Researcher: What surface does this nanobody cover on its target, ferrous iron transport protein A from Actinomycetes?

The target sequence is: MIPGPAPVPDAASAREREAVERILGRPLSQSWPAGALAPGSRVVVLRDPAWDGPWKIEFQGTIDAMGAPEPVQHPHAHPGELTYWVTFDAPQRDSDGCGPYRKAQIWGRYLRSEPDPEVGA

The starting binder is: EVQLVESGGGLVQPGGSLTLSCAASGSSFGFSRMAWYRQAPGKKRELVAGIELDGSTNYADSVKGRFTISRDNAKNSVYLQMNSLRAEDTAVYYCAVFKYYSPPISHWGQGTLVTVSS

A model of the two together, with the target as the first chain:
Amino acid sequence: MIPGPAPVPDAASAREREAVERILGRPLSQSWPAGALAPGSRVVVLRDPAWDGPWKIEFQGTIDAMGAPEPVQHPHAHPGELTYWVTFDAPQRDSDGCGPYRKAQIWGRYLRSEPDPEVGA
Amino acid sequence: EVQLVESGGGLVQPGGSLTLSCAASGSSFGFSRMAWYRQAPGKKRELVAGIELDGSTNYADSVKGRFTISRDNAKNSVYLQMNSLRAEDTAVYYCAVFKYYSPPISHWGQGTLVTVSS
């Protein structure tokens, strides 16, 4: 029997979402776009080969359900490119030396999905 | 390192106007959202206005219709035009900037004081 959602992780995520929404002055989207990486997906956060960033290294993380992916509002983004909330496996500093961060928004082009290594035979 | 320089604060009479400015530097890719916050004595810091890279804005209800946020992306600068000022607008005003890949608000200016008094 699969139990219902674990209340402690959901409560912590709801408190974190509310704090972020208060800072931004707007709600985070909860409408998950079709074809987007699903919450809980394992990813590698990549470096941009052209400008040696946005992070000091490549590292692993997990797509976070705190907010659904939203379109990137930047002239260098591809049409329809999404930015995702990602929880990092370990705290990371960005290429400008800020941080450390344990969660951040990451453009979809800087994410490579990884299959669960426990899936298989 | 990200650096922020606010200016434009001062003493003004009720009903008067001020323009606050903030110049940001130290990000290789620029900034996504820029915002103004304020903190009055004995109160929590609150969002006043935010502006996205595309010009989309949001305002605290207490300032809608009186304050206008704008930005100059070439200068990495954000501005707050404050009109019809009231005594309750007295506060230290802080600019804040966001990166495209960092959590909300990790960079604050030093603040600029606005005093609205007869």
């Amino acid at each position: 029997m699969i139990p219902g959602p674990a209340p402690v992780p959901d409560a912590a995520s709801a408190r974190e979402r509310e704090a972020v929404e208060r800072i931004l002055g707007r709600p985070l989207s909860q409408s998950w776009p079709a074809g987007a990486l699903a919450p809980g997906s394992r990813v590698v956060v990549l470096r941009d080969p052209a400008w040696d960033g946005p992070w000091k290294i490549e590292f692993q993380g997990t797509i976070d359900a705190m907010g659904a992916p939203e379109p990137v509002q930047h002239p260098h983004a591809h049409p329809g490119e999404l930015t995702y909330w990602v929880t990092f496996d370990a705290p990371q500093r960005d290429s400008d030396g800020c941080g450390p961060y344990r969660k951040a928004q990451i453009w979809g082009r800087y994410l490579r999905s990884e299959p669960d290594p426990e899936v298989g035979a | 390192e990200v650096q922020l320089v606010e200016s434009g604060g001062g003493l003004v009479q009720p009903g008067g106007s001020l323009t606050l400015s903030c110049a940001a530097s130290g990000s290789s890719f620029g900034f996504s959202r820029m915002a103004w916050y304020r903190q009055a004595p004995g109160k929590k810091r609150e969002l006043v206005a935010g502006i996205e890279l595309d010009g989309s804005t949001n305002y605290a209800d207490s300032v809608k219709g009186r304050f206008t946020i704008s930005r100059d992306n070439a200068k990495n600068s954000v501005y707050l035009q404050m009109n019809s000022l009231r005594a309750e607008d007295t506060a230290v005003y802080y600019c804040a900037v966001f990166k495209y890949y960092s959590p909300p608000i990790s960079h604050w200016g030093q603040g600029t004081l606005v005093t609205v008094s007869s």

Modeller: It covers a hydrophobic stretch of helix, neighbouring strands, and loops bearing aromatic and acidic residues. All structures and binding outcomes here are computed, not measured. Numbering is sequential along each chain, without an antibody scheme.

Researcher: Does Tyr101Ser, in the binder's CDR3, make predicted binding less effective?

Modeller: Yes, less effective, so the starting design remains the incumbent, our best so far. The tyrosine lies against target Pro54, Trp55 and Asp94 and hydrogen-bonds to Asp96. The serine variant cannot be placed reliably, which suggests the ring's bulk matters.

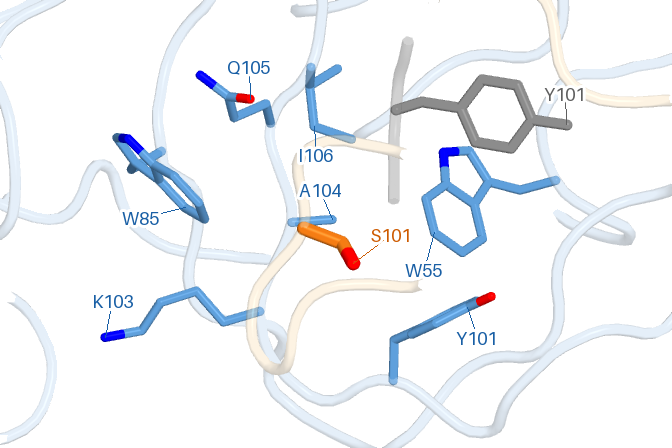
Tyr101Ser is overlaid on the earlier pose near target Trp55, Trp85 and Gln105, with the old side chain gray, the new orange and target residues blue. Throughout, dashed lines are the polar contacts of just the one model drawn; the text counts only contacts that most of the models share.

Researcher: Do Glu52Tyr, Asp54Glu and Tyr100Phe compromise binding relative to the incumbent?

Modeller: Yes, they are predicted to. In CDR2, Glu52 and Asp54 only graze target Gln73, with Glu52 also near Arg26, while CDR3's Tyr100 rests on target His74 and Trp107. The variant has no dependable pose, and no single edit can be blamed.

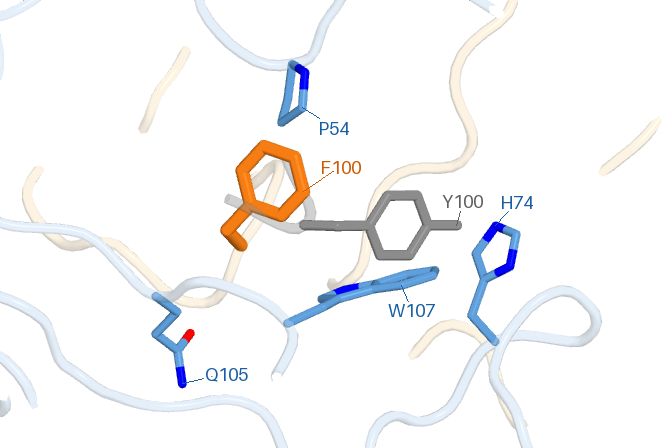
Tyr100Phe is overlaid on the earlier pose beside target His74 and Trp107.

Researcher: Where does the variant with Tyr101Phe and Ser102Thr stand?

Modeller: Ahead in the predictions, so both edits carry forward. Phe101 keeps target Pro54 and Trp55 but trades Asp94 and Asp96 for Trp107 and Tyr110. Thr102, like the serine, touches the target's Tyr101, and binder Tyr100 gains a hydrogen bond to the target's Gln73 backbone. A nonpolar ring may suit these aromatic surroundings, though threonine could contribute.

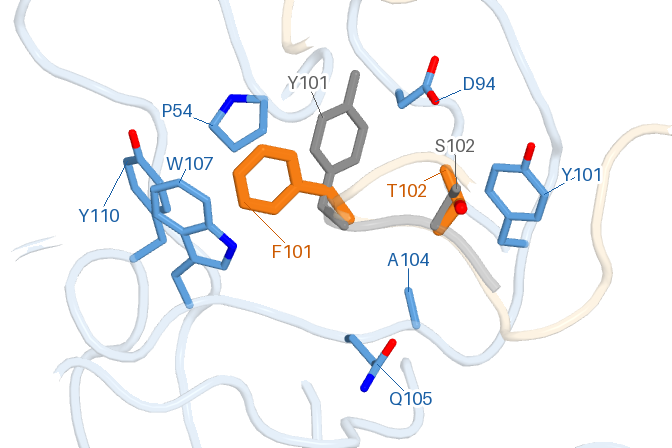
Tyr101Phe and Ser102Thr appear with target Pro54, Tyr101, Trp107 and Tyr110.

Researcher: Do Ser27Thr and Phe101Arg render the binder less effective?

Modeller: Yes, far less, by prediction. CDR1's Ser27 merely brushes target Asp96, whereas Phe101 sits among the target's rings. No reliable pose emerges. Putting a charge in that hydrophobic patch is the likelier cause, though the edits are not separated.

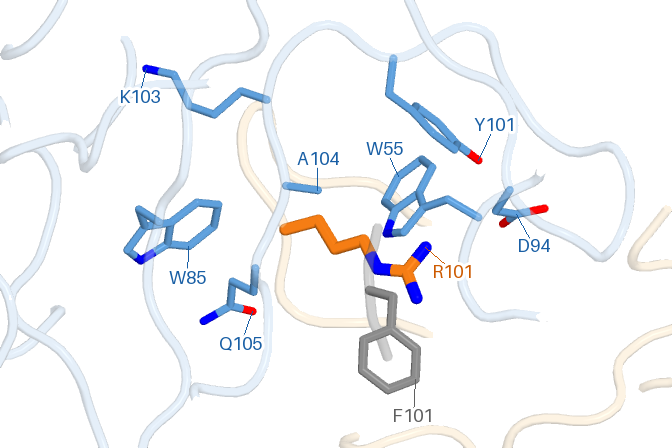
Phe101Arg is overlaid on the earlier pose near target Trp55, Trp85 and Asp94.

Researcher: Does Pro104Ala, in CDR3, compromise binding?

Modeller: No, its predicted binding about matches the incumbent's, and it is not kept. Proline touches target Val20 and Trp85, while alanine holds no steady contact. The pose shifts, moving binder Phe29 from target Trp51, His74 and Trp107 to Pro54, Asp94 and Asp96, which may offset the loss.

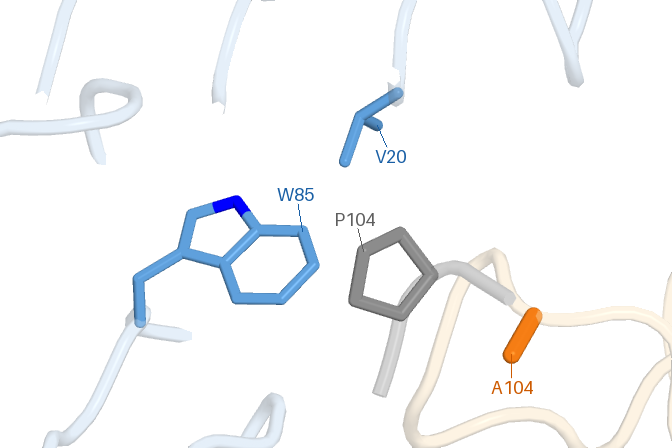
Pro104Ala appears with target Val20 and Trp85.

Researcher: Where do Ser28His, Phe29Ile and Lys99Glu leave the binder?

Modeller: Far behind the incumbent, as modelled. In CDR1, Ser28 hydrogen-bonds to target Asp96, and Phe29 meets target Trp51, His74 and Trp107. CDR3's Lys99 forms salt bridges with target Asp94 and Asp96, which would probably repel glutamate. With combined edits and no trustworthy pose, that remains an inference.

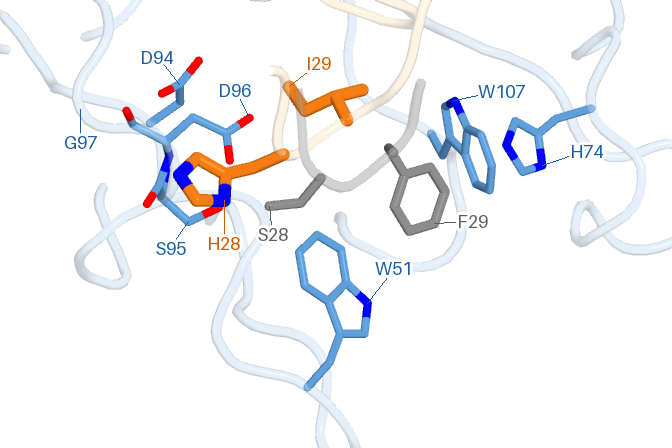
Phe29Ile and Ser28His are overlaid on the earlier pose near target Trp51, His74 and Asp96.

Researcher: Do Pro103Ile, Pro104Leu and Ile105Glu make binding less effective?

Modeller: No, more effective in the predictions, and this becomes the incumbent. The pose shifts, with binder Phe29 moving as it does with Pro104Ala. In CDR3, residue 103 leaves target Tyr101 for Val20, Ile23, Leu24 and Trp85. Leu104 keeps target Val20 and Trp85 and adds Lys103. Glu105 hydrogen-bonds to target Tyr101, where isoleucine has no steady partner. The branched side chains plausibly cover the hydrophobic patch better, but the edits share the credit.

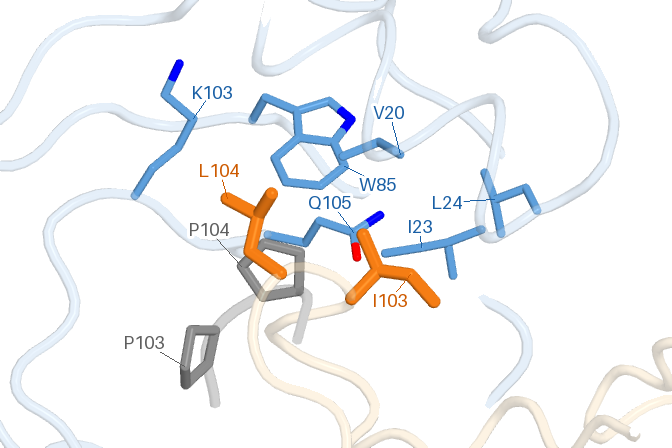
Pro103Ile and Pro104Leu appear near target Val20, Ile23, Leu24 and Trp85, with the old binder overlaid on the new pose.

Researcher: Do Phe29Tyr and Arg33Met, both in CDR1, compromise binding?

Modeller: Yes, predicted binding weakens. Tyr29 gains target Trp51 and a hydrogen bond to Asp94, but loses Gly53 and Asp96. Met33 touches target Ile23 and Leu24 but cannot make arginine's hydrogen bond to the Leu24 backbone. Either exchange could be responsible.

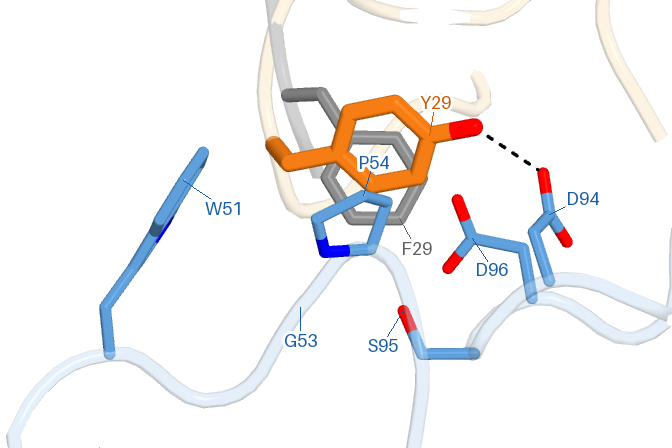
Phe29Tyr appears with target Trp51, Pro54 and Asp94.

Researcher: Where does Arg33Trp stand against the incumbent?

Modeller: Ahead, by prediction, and it is kept. Tryptophan still lies against target Leu24, and its hydrogen bond goes to the backbone of Ile23 instead of Leu24. Binder Asn58 gains a bond to the target's Gly25 backbone. Tryptophan may fit because it combines a broad nonpolar face with a donor, which methionine lacks.

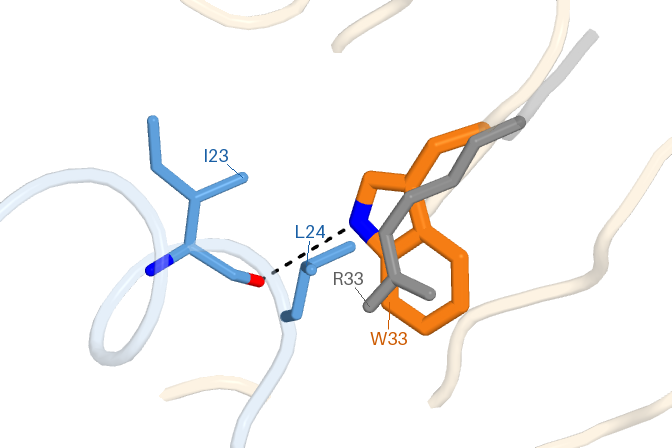
Arg33Trp appears with target Ile23 and Leu24.

Researcher: Does Ser28Asn render the binder less effective?

Modeller: Yes, less effective, as computed. Both residues hydrogen-bond to target Asp96 through backbone and side chain. Binder Ser27 and Lys99 also gain bonds to that aspartate, while Lys99 loses its hydrogen bond to target Tyr101. These contacts do not clearly explain the decline.

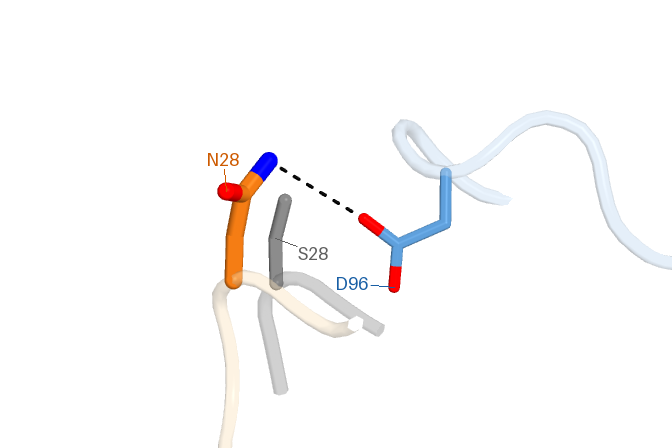
Ser28Asn appears with target Asp96.

Researcher: Do Glu52Thr, Asn58Tyr and Phe98Tyr compromise binding?

Modeller: Yes, severely in the predictions. Thr52 loses the salt bridge that Glu52 now makes with target Arg26. Tyr58, also in CDR2, leans on that arginine but gives up hydrogen bonds to the target's Leu24 and Gly25 backbone. CDR3's residue 98 stays on target Ile23. The lost polar contacts are plausible causes, though the hydroxyl at 98 could also hurt.

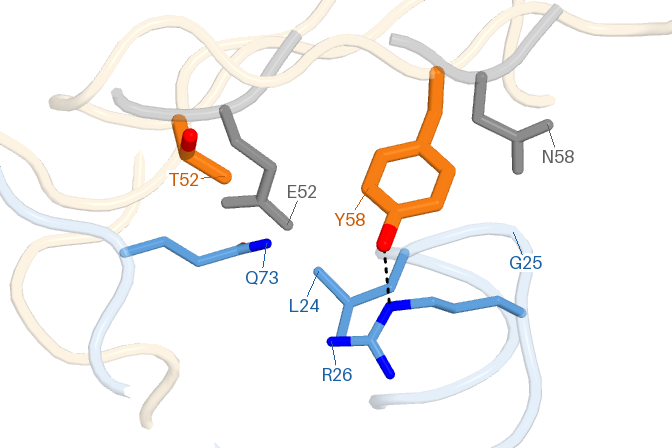
Asn58Tyr and Glu52Thr appear with target Leu24, Gly25, Arg26 and Gln73.

Researcher: How does the variant with Ser28Asn, Phe29Arg and Glu52Val compare?

Modeller: It is predicted to fall far behind. Asn28 scarcely reaches target Asp96. Arg29 touches target Trp51 in place of the ring's contacts with Pro54 and Asp94 through Asp96, and Val52 cannot pair with target Arg26. Loosening both CDR1 and CDR2 probably adds up.

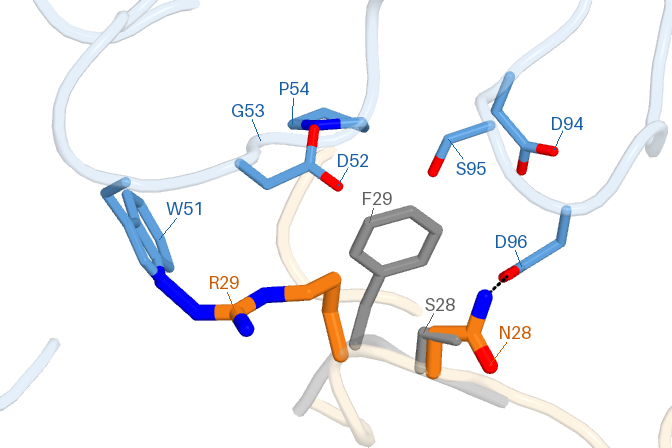
Phe29Arg and Ser28Asn appear with target Trp51, Pro54, Asp94 and Asp96.

Researcher: Do Asp54Ser, Tyr100Leu and Phe101Tyr make binding less effective?

Modeller: Yes, modelled binding is weaker. Ser54 adds a hydrogen bond to target Gln73, and binder Tyr101 adds one to target Asp94. However, Leu100 loses target Trp107, and binder Phe29 loses target Asp94. The new bonds apparently fail to repay the lost aromatic packing.

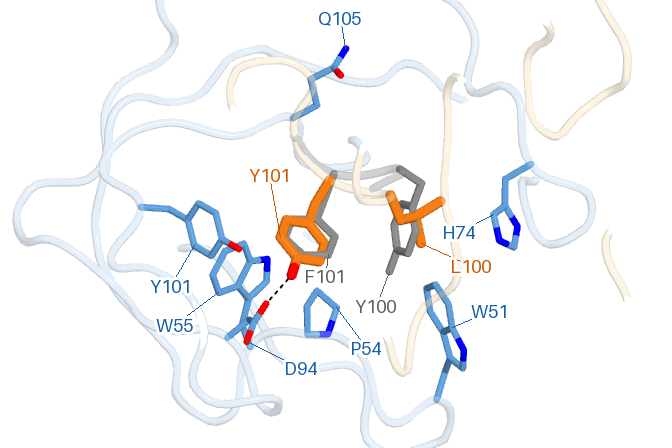
Phe101Tyr and Tyr100Leu appear with target Trp51, Trp55, His74 and Asp94.

Researcher: Do the reversions Trp33Arg and Ile103Pro compromise binding?

Modeller: Yes, the predicted loss is large. Arg33 bonds to the backbone of target Leu24 instead of Ile23. Pro103 keeps target Val20 and Trp85 but loses Ile23 and Leu24. Binder Glu52 and Asn58 also lose their bonds to target Arg26 and Gly25, respectively. Close coverage of the helix end seems important.

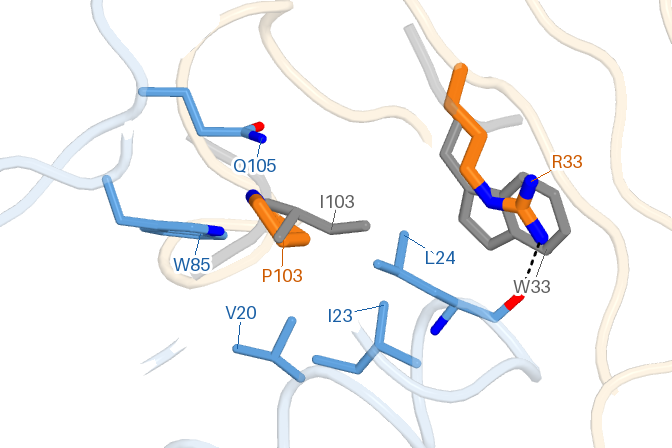
Ile103Pro and Trp33Arg appear with target Val20, Ile23, Leu24 and Trp85.

Researcher: Where does the variant with Leu53Ser, Phe101Tyr and Glu105Ile stand?

Modeller: Behind the incumbent, as modelled. In CDR2, Ser53 trades packing against target His74 and Pro75 for a hydrogen bond to the Gln73 backbone. Binder Tyr101 again bonds to target Asp94 while binder Phe29 loses it, hinting at competition. Ile105 keeps target Tyr101, and binder Glu52 loses its salt bridge. No one cause is isolated.

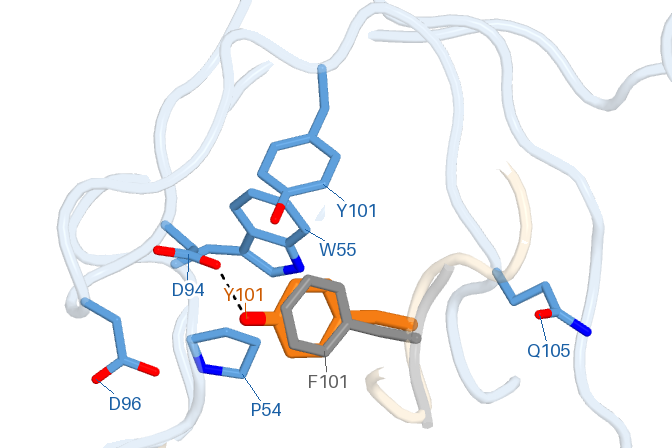
Phe101Tyr appears with target Pro54, Trp55, Asp94 and Gln105.

Researcher: Do Glu52Thr, Phe98Glu and Leu104Gly render the binder less effective?

Modeller: Yes, far less, by prediction, and no credible pose emerges. The edits remove the charge facing target Arg26, replace the ring on target Ile23 with an acid, and delete the side chain touching target Glu16, Val20, Met66, Trp85 and Lys103. Each could be costly.

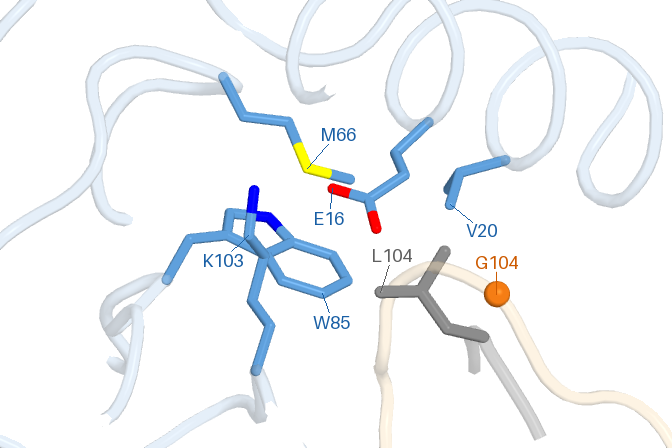
Leu104Gly is overlaid on the earlier pose near target Glu16, Val20, Met66, Trp85 and Lys103.

Researcher: Does Phe98Leu compromise binding?

Modeller: Yes, predicted binding drops sharply. Leucine still touches target Ile23, but binder Phe101 swaps target Asp94 and Tyr101 for Trp51 and Trp107, and binder Lys99 swaps target Tyr101 for Asp96. The ring may brace CDR3, since its direct contact alone does not explain the loss.

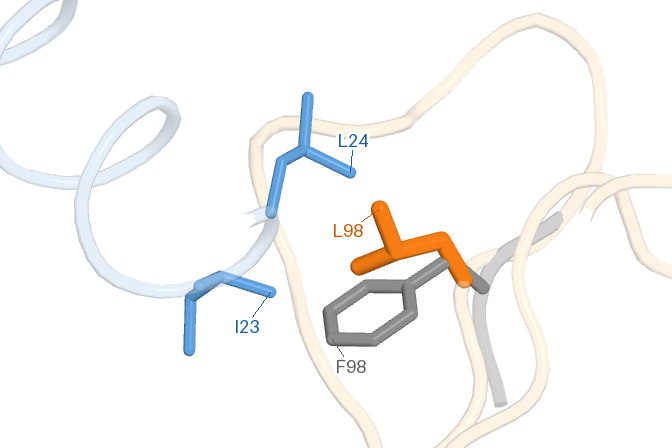
Phe98Leu appears with target Ile23 and Leu24.

Researcher: Which design is best overall?

Modeller: The one carrying Arg33Trp, Tyr101Phe, Ser102Thr, Pro103Ile, Pro104Leu and Ile105Glu. It is predicted to bind far better than the start, with a confidently modelled interface.

Its sequence is: EVQLVESGGGLVQPGGSLTLSCAASGSSFGFSWMAWYRQAPGKKRELVAGIELDGSTNYADSVKGRFTISRDNAKNSVYLQMNSLRAEDTAVYYCAVFKYFTILESHWGQGTLVTVSS

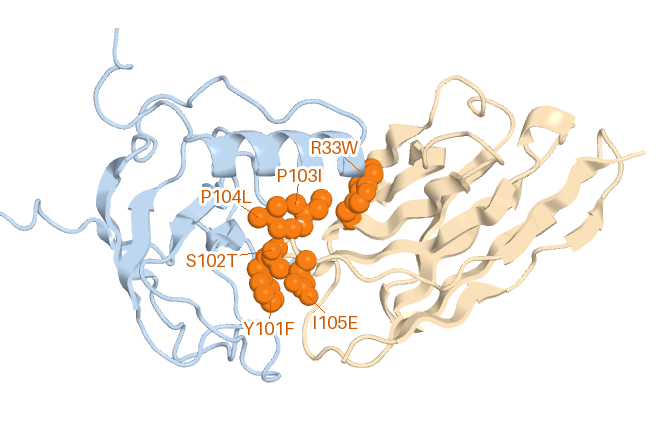
The whole complex shows the target in pale blue and the binder in pale orange, with side chains that differ from the start as orange spheres.

Researcher: What does this target want from a binder?

Modeller: The predictions favor substantial hydrophobic side chains over target Val20, Ile23, Leu24 and Trp85, supplied by binder Trp33, Phe98, Ile103 and Leu104. Single edits support the first two, while the others are judged only in combination. They also favor rings at binder positions 29, 100 and 101, around target Trp51, Pro54, Trp55 and Trp107, with the clearest evidence at 101.

Around that core, they favor keeping binder Ser28 and Lys99 at the target's acidic loop, Glu52 opposite target Arg26, Asn58 on the target's backbone, and Leu53 against target His74 and Pro75. Of these, only Ser28 is tested alone.

They disfavor serine at binder position 101, leucine at 98 and asparagine at 28, and probably also charges in place of the interface rings or an acid at 99. An added hydrogen bond does not reliably improve predicted binding when packing is lost alongside it.